Target, a WG repeat-containing protein from Enterobacteriaceae: MEMGLRILTGALLMAAFTAHSAPTPPFSCAYWDKKTDNVETLANCATLQEGKLLFLPELFEKSQAVDGMSWVGLYDYTRQAGLPDADYYVRAPDRYLPVVHFDNGPDWFVEGLVRARQNGKVGYWDDSFRNHIAPQFDYAWQFQEGKALVCNGCKPQREGEHMALGGGEWFYINKNGQRVSEIRSGPF

Starting design, a 68-residue minibinder: MLRFLSLEDFFLSGEKAEKLLEVIREARRIIRENNITDPEEKFKVYLREFWKNGFRPSFSFIFDLVDD

A model of the two together, with the target as the first chain:
């Protein structure tokens, strides 16, 4: 057991010697700066290795945080990164959750849950960045009084000067992701 | 039916829509008056002007403005 612990310690040191993934495009970050109380940008703010981001410690030091969580807008102006530009919630030193952009900013936690899209599907995560409802819906709304509207097979449609979702199957779910209404053909 | 007044990134009212257009025009004026040609510098101008005015659009929205 002591040999296994020392091997794990050595493995951690070996991980510290791993080089950054080349040729990762440079990422830039927008963040809410605690000194200026405004948006600022930081070039080369993150690396991407094997599908995992690592944000610079400087970003966490400069960013405003609420209960240890900060917002970051990650972008790659070269548009060659393997990740889309996105809003992230981050927790130092290495935790992050890309969330949907809704209305005028990153989605916010409602009844303890926030929406994220993974592989084209929406699910719900808690403020510890744990998946609570697996990504499985084409569109999903914020919870209200323990229920959320979701739809599958629904698609954006132009309705005059605005967009609306139409078609598909629509129903409500509870906070365990279980359907709690009839299924309707199209919006309620 | 659930409906949006605009693209998924914004729910626009008449007053908010007018303010959004004013912010875009001001950003474009700054870009033009200062001969900013670098797309990333244009992006930063839009970002700053939006935040000054309480708008936090998606980066995809801002990139579309830069490409115009």
């Amino acid at each position: 057991m002591e040999m296994g612990l020392r091997i794990l310690t050595g493995a951690l040191l070996m991980a510290a010697f791993t080089a950054h993934s080349a040729p990762t495009p440079p990422f830039s970050c927008a963040y809410w700066d605690k000194k200026t109380d405004n948006v600022e940008t930081l070039a080369n703010c993150a690396t991407l290795q094997e599908g995992k981001l690592l944000f610079l410690p400087e970003l966490f030091e400069k960013s405003q945080a609420v209960d240890g969580m900060s917002w970051v807008g990650l972008y790659d102006y070269t548009r060659q990164a393997g990740l889309p530009d996105a809003d992230y919630y981050v927790r130092a030193p290495d935790r992050y959750l890309p969330v949907v952009h809704f209305d005028n900013g990153p989605d916010w936690f409602v009844e303890g849950l926030v929406r994220a899209r993974q592989n084209g599907k929406v699910g719900y995560w808690d403020d510890s960045f744990r998946n609570h409802i697996a990504p499985q819906f084409d569109y999903a709304w914020q919870f209200q009084e323990g229920k959320a509207l979701v739809c599958n097979g629904c698609k954006p449609q132009r309705e005059g000067e605005h967009m609306a979702l139409g078609g598909g199957e629509w129903f409500y779910i509870n906070k365990n992701g279980q359907r709690v209404s009839e299924i309707r053909s199209g919006p309620f | 039916m659930l409906r949006f007044l605009s693209l998924e990134d914004f729910f626009l009212s008449g007053e908010k829509a007018e303010k959004l257009l004013e912010v875009i025009r001001e950003a474009r004026r700054i870009i033009r008056e200062n001969n900013i040609t670098d797309p990333e510098e244009k992006f930063k101008v839009y970002l700053r002007e939006f935040w000054k005015n309480g708008f936090r659009p998606s980066f995809s929205f801002i990139f579309d403005l830069v490409d115009d």

The site spanned target strands bearing W32, V39, E40, W71 and Y75, and loops around Y77–D85 and H101–G105. The binder met it with helices 2 and 3, the loop between them and its N-terminal loop. All structures and outcomes here were computed, not measured.

The first mutant combined V45T and F63M. V45, in helix 2, had no stable contact, while F63, in helix 3, lay against target Y75, Y77, R79 and D85. With these substitutions, predicted association deteriorated sharply. The mutant could not be placed reliably, so contacts offered no explanation.

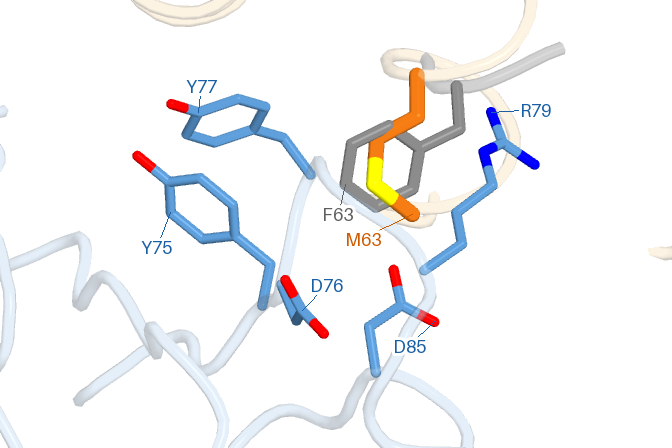
F63M beside target Y75, Y77, R79 and D85, with the old side chain gray, the new one orange and target residues blue. The close-ups each come from a single predicted structure, whose polar contacts are dashed; the text goes by what most predictions agree on, which may be fewer bonds.

Next came F10L, F43Q and R48E. F10, in the N-terminal loop, grazed target D103 and N104. In helix 2, F43 rested on target Y75 and R48 formed a salt bridge with target E40. This was probably a much worse binder, by prediction, and had no dependable pose. Facing an acid with another acid, or a tyrosine ring with a polar amide, could each have been costly.

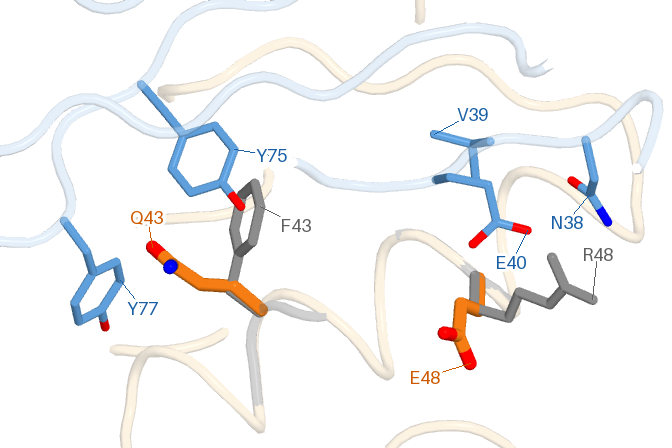
F43Q and R48E near target E40 and Y75, with the mutant laid onto the earlier pose.

L2V, K44Y and W51V followed. L2 had no lasting contact and K44 brushed target T41, while W51, in helix 2, nestled among target W32, N38, V39 and W71. The computed verdict was strongly unfavorable, and the binder's position became uncertain. Valine may have been too small for this largely hydrophobic patch, though the other substitutions could have contributed.

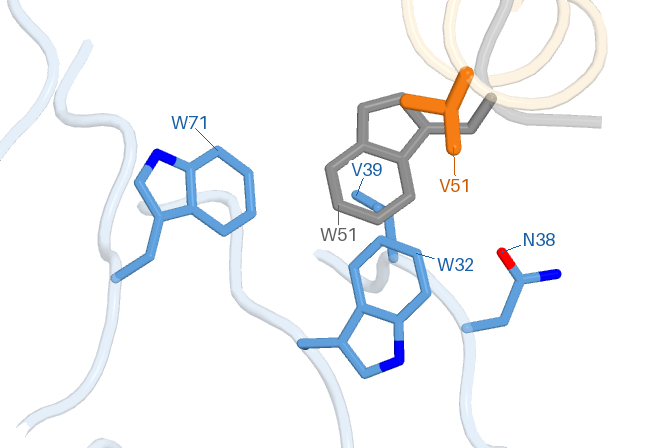
W51V among target W32, N38, V39 and W71.

Another mutant paired D9E with W51Y. D9, in the N-terminal loop, skimmed target H101, D103 and N104, and W51 occupied the patch around target W32 and W71. The model expected binding to hold, and the starting design remained the current lead. Y51 kept target W32, V39 and W71 but lost N38, while E9 only grazed target D103. A large aromatic ring apparently did most of tryptophan's job.

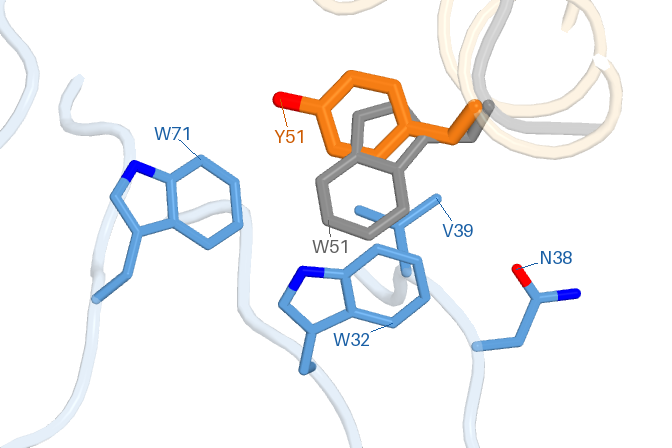
W51Y with target W32, N38, V39 and W71.

D9E was then combined with F59V. D9 sat at the edge of the interface, and F59, in helix 3, covered target A30, G73, L74 and Y75. Carrying both, the binder was predicted to be about as strong as the current lead. E9 had no stable partner, and V59 touched target G73 and D85. Binder E40 gained a hydrogen bond to target Y75 as binder R56 lost one to target G105, so gains and losses may have balanced.

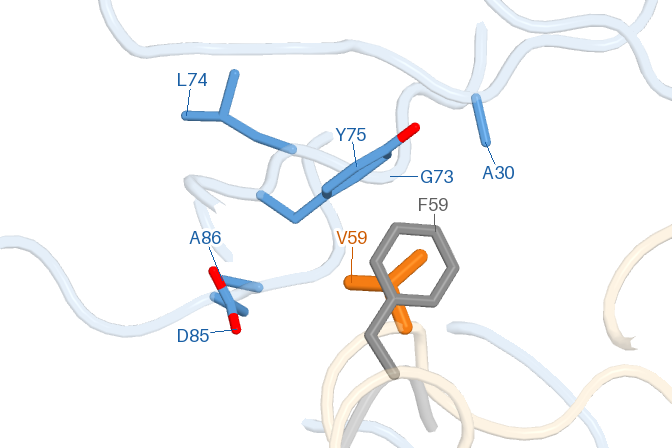
F59V near target A30, G73, Y75 and D85.

The next mutant carried E18K, F43V and R48K. E18, in helix 1, made no consistent contact, F43 leaned on target Y75, and R48 paired with target E40. With these substitutions, modelled association improved, and the mutant became the current lead. K18 stayed off the interface and V43 still reached target Y75. K48 kept the salt bridge and added a hydrogen bond to the backbone of target V39. That bond plausibly helped, although no substitution was tested alone.

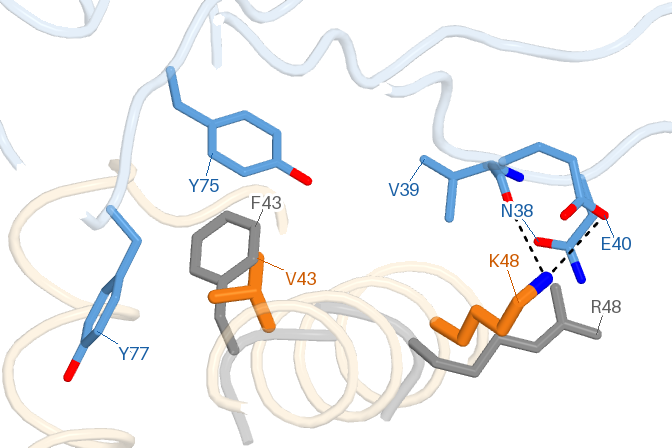
R48K and F43V beside target V39, E40 and Y75.

L5R, F10V and K48F were made on this new lead. L5 had no regular partner, F10 lightly touched target D103 and N104, and K48 bonded to target V39 and E40. Prediction marked this as probably a worse binder. The pose moved, with R5 against target D103, V10 out of contact and F48 against target N38. Phenylalanine can supply neither of lysine's polar bonds, a likely cost.

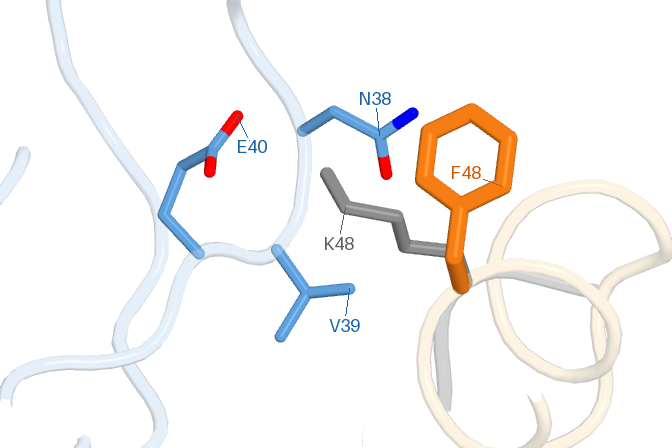
K48F near target N38, V39 and E40.

F4Y came together with P57A. F4, in the N-terminal loop, lay on target M163, and P57, in the loop before helix 3, brushed target H101 and N104. Here the modelled verdict was heavily unfavorable. The binder shifted, Y4 found no stable contact, and K48 lost its bond to the target V39 backbone. A57 touched the target as lightly as proline had, but removing the rigid ring may have loosened its loop.

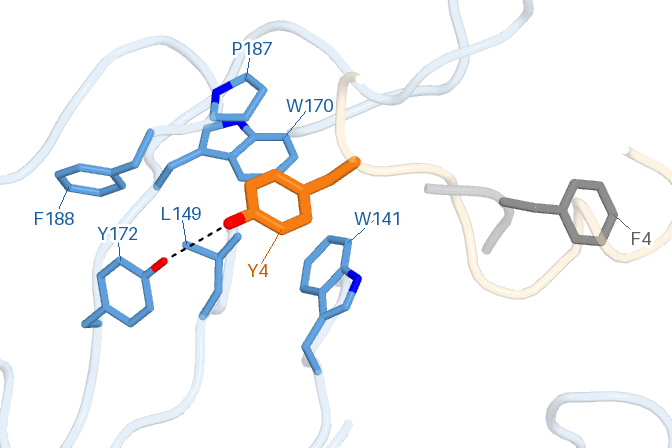
F4Y near target W141, W170, P187 and F188, with the old binder laid onto the new pose.

F59V and F63M were then combined in helix 3. In the current lead, F59 contacted target G73, Y75 and D85, and F63 contacted target Y75, D76, Y77, R79 and D85. For this pair, the model expected binding to rise substantially, and the mutant became the current lead.

In a shifted pose, V59 sat against target G73, D85 and A86 and made a backbone hydrogen bond to target D87. M63 kept the old partners except target D76. Elsewhere, binder F10 gained target L165, L47 regained target V39, and W51 reached target N38. Slimmer side chains may have let the binder seat better. Each substitution had appeared earlier without benefit, so the gain seemed to depend on their pairing or on the background.

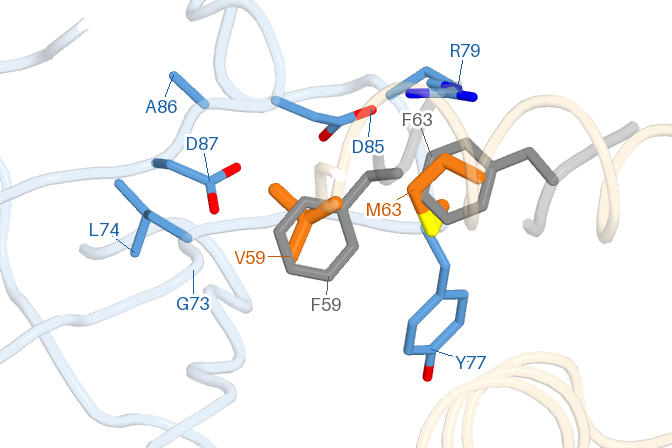
F59V and F63M among target G73, Y77, R79, D85, A86 and D87.

D9E, K44A and D67N came next. D9 skirted target H101–D103, K44 rested on target T41, and D67, in helix 3, formed a salt bridge with target R79. Carrying these, the binder was computed to be much like the current lead. E9 lost contact, while A44 and N67 only grazed the former partners. The salt bridge seemed dispensable, perhaps because exposed ion pairs compete with water.

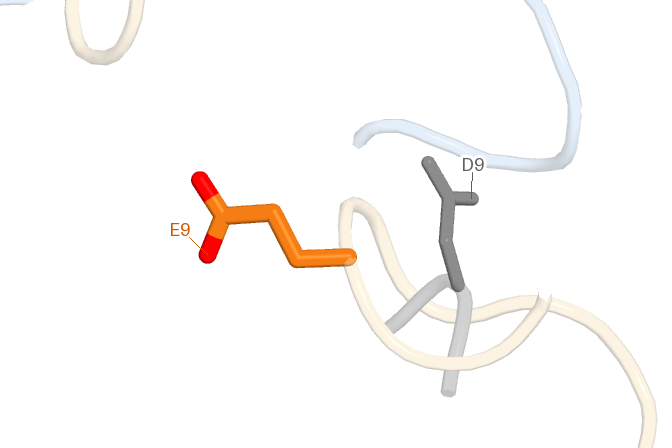
D9E, with the old binder laid onto the new pose and no target residue close enough to draw.

S6L, D9Q and F11H all lay in the N-terminal loop. S6 hydrogen-bonded to the backbone of target H101, D9 lay just beside that residue, and F11 brushed target M163. With these substitutions, predicted association seemed to hold. The pose changed and L6 lost the bond, but Q9 settled on target H101 and H11 on target F102. The loop apparently could trade one set of contacts for another.

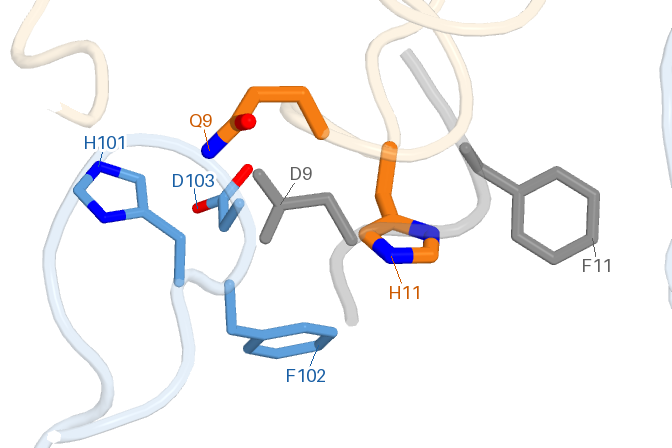
D9Q and F11H near target H101, F102 and D103, with the old binder laid onto the new pose.

Another mutant carried S6Q, F10L and V59E. S6 bonded to target H101, F10 lay on target Y139 and L165, and V59 met target G73 and D85–D87. The prediction was a probably neutral change. Q6 and L10 had no stable contacts, and E59 lay on target Y75, near the like charge of target D85. The binder repositioned, and its S60 gained a hydrogen bond to target D85, possibly offsetting the repulsion.

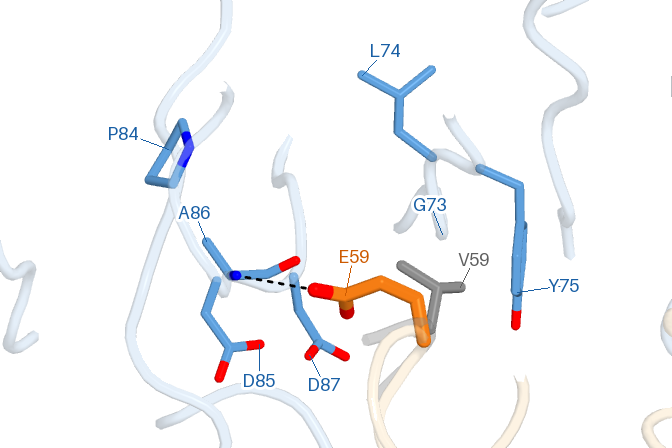
V59E near target G73, Y75, D85 and D87.

F4Y was next paired with W51H. F4 rested on target M163, and W51 on target W32, N38, V39 and W71. The predicted verdict on binding was unfavorable. Y4 moved to target A164, and H51 kept only target W32 and V39. The smaller, more polar ring may have covered the patch poorly, but F4Y had also been in an earlier losing mutant and could have been responsible.

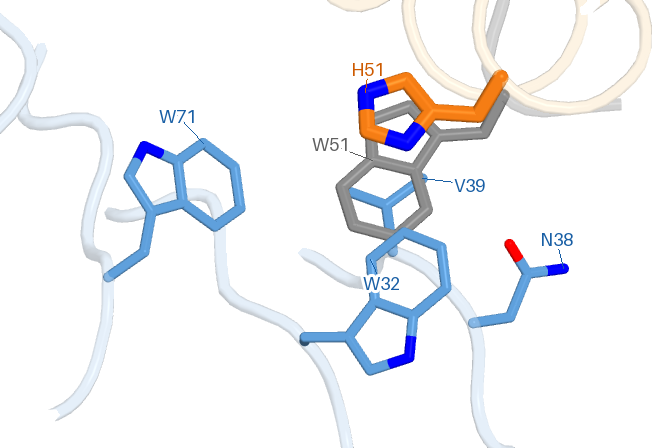
W51H beside target W32, N38, V39 and W71.

V43F and W51Y both fell in helix 2, where V43 touched target Y75 and W51 filled the patch at target W32 and W71. For these, the model expected binding to stay level. F43 contacted target T41 as well as Y75, so valine did not appear essential there. Y51 kept target W32 and V39, just as histidine had, so the partners alone did not explain the different outcomes.

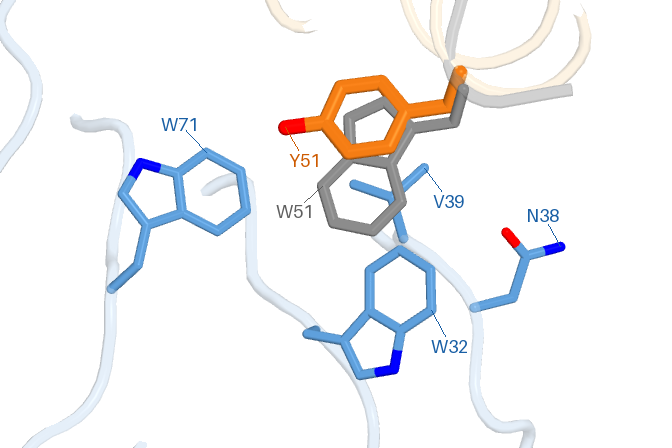
W51Y in the patch of target W32, N38, V39 and W71.

F4R was combined with S58E. F4 lay on target M163, and S58, just before helix 3, touched target H101 and made a backbone hydrogen bond to it. Carrying them, the binder was expected to bind about as well as the current lead. The pose shifted, R4 met target H162, and binder R3 made a backbone bond with target L165. E58 preserved both interactions with target H101, as suits a bond made by the main chain.

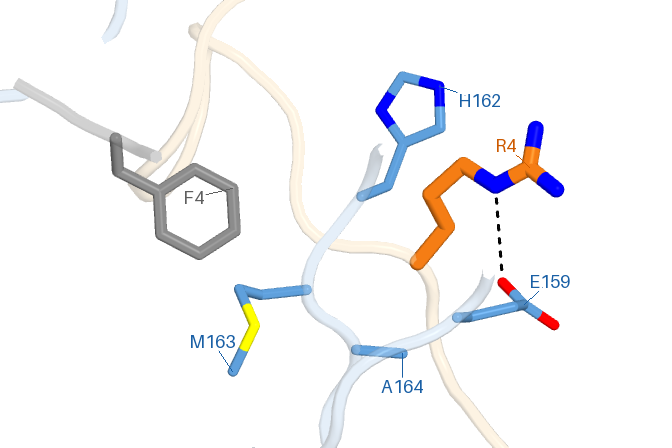
F4R near target E159, H162, M163 and A164, with the old binder laid onto the new pose.

M1R, S6Y and L47F were tried together. M1 had no persistent contact, S6 bonded to target H101, and L47, in helix 2, touched target V39. With these substitutions, computed association was about unchanged. In an altered pose, R1 stayed free, Y6 lay on target W141, and F47 reached target A30, V39 and W71. Binder F10 lost target L165, so the new packing may merely have replaced the old.

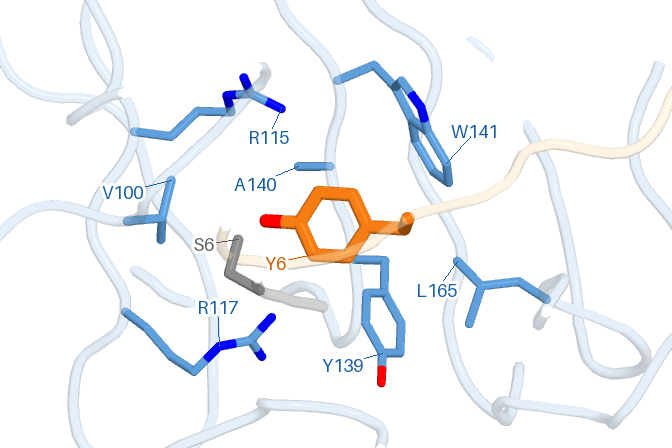
S6Y near target R117, Y139, W141 and L165, with the old binder laid onto the new pose.

The best design overall carried E18K, F43V, R48K, F59V and F63M. It was predicted to bind far better than the starting design, with a confidently modelled interface.

Final design: MLRFLSLEDFFLSGEKAKKLLEVIREARRIIRENNITDPEEKVKVYLKEFWKNGFRPSVSFIMDLVDD

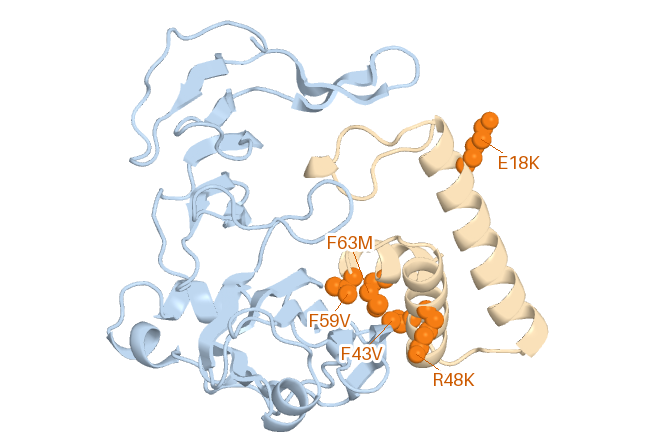
The final complex, with the target pale blue, the binder pale orange and side chains that differ from the start as orange spheres.

For this target, the predictions favored a large aromatic at binder position 51, tryptophan or tyrosine, against target W32, V39 and W71. They favored a positive charge at 48 facing target E40, with lysine also reaching the target V39 backbone. Hydrophobic residues suited 43, on target Y75, and 47, on target V39. In helix 3, the best result came from valine at 59 together with methionine at 63, along target G73–R79 and D85–D87. The binder's 54–58 loop supplied backbone hydrogen bonds to target H101 and N104, while its N-terminal loop and the D67 salt bridge tolerated considerable change.

The predictions argued against valine or histidine at 51, glutamate or phenylalanine at 48, glutamine at 43, tyrosine at 4 and alanine at 57. Each appeared only alongside other substitutions, so these remain cautions rather than isolated effects.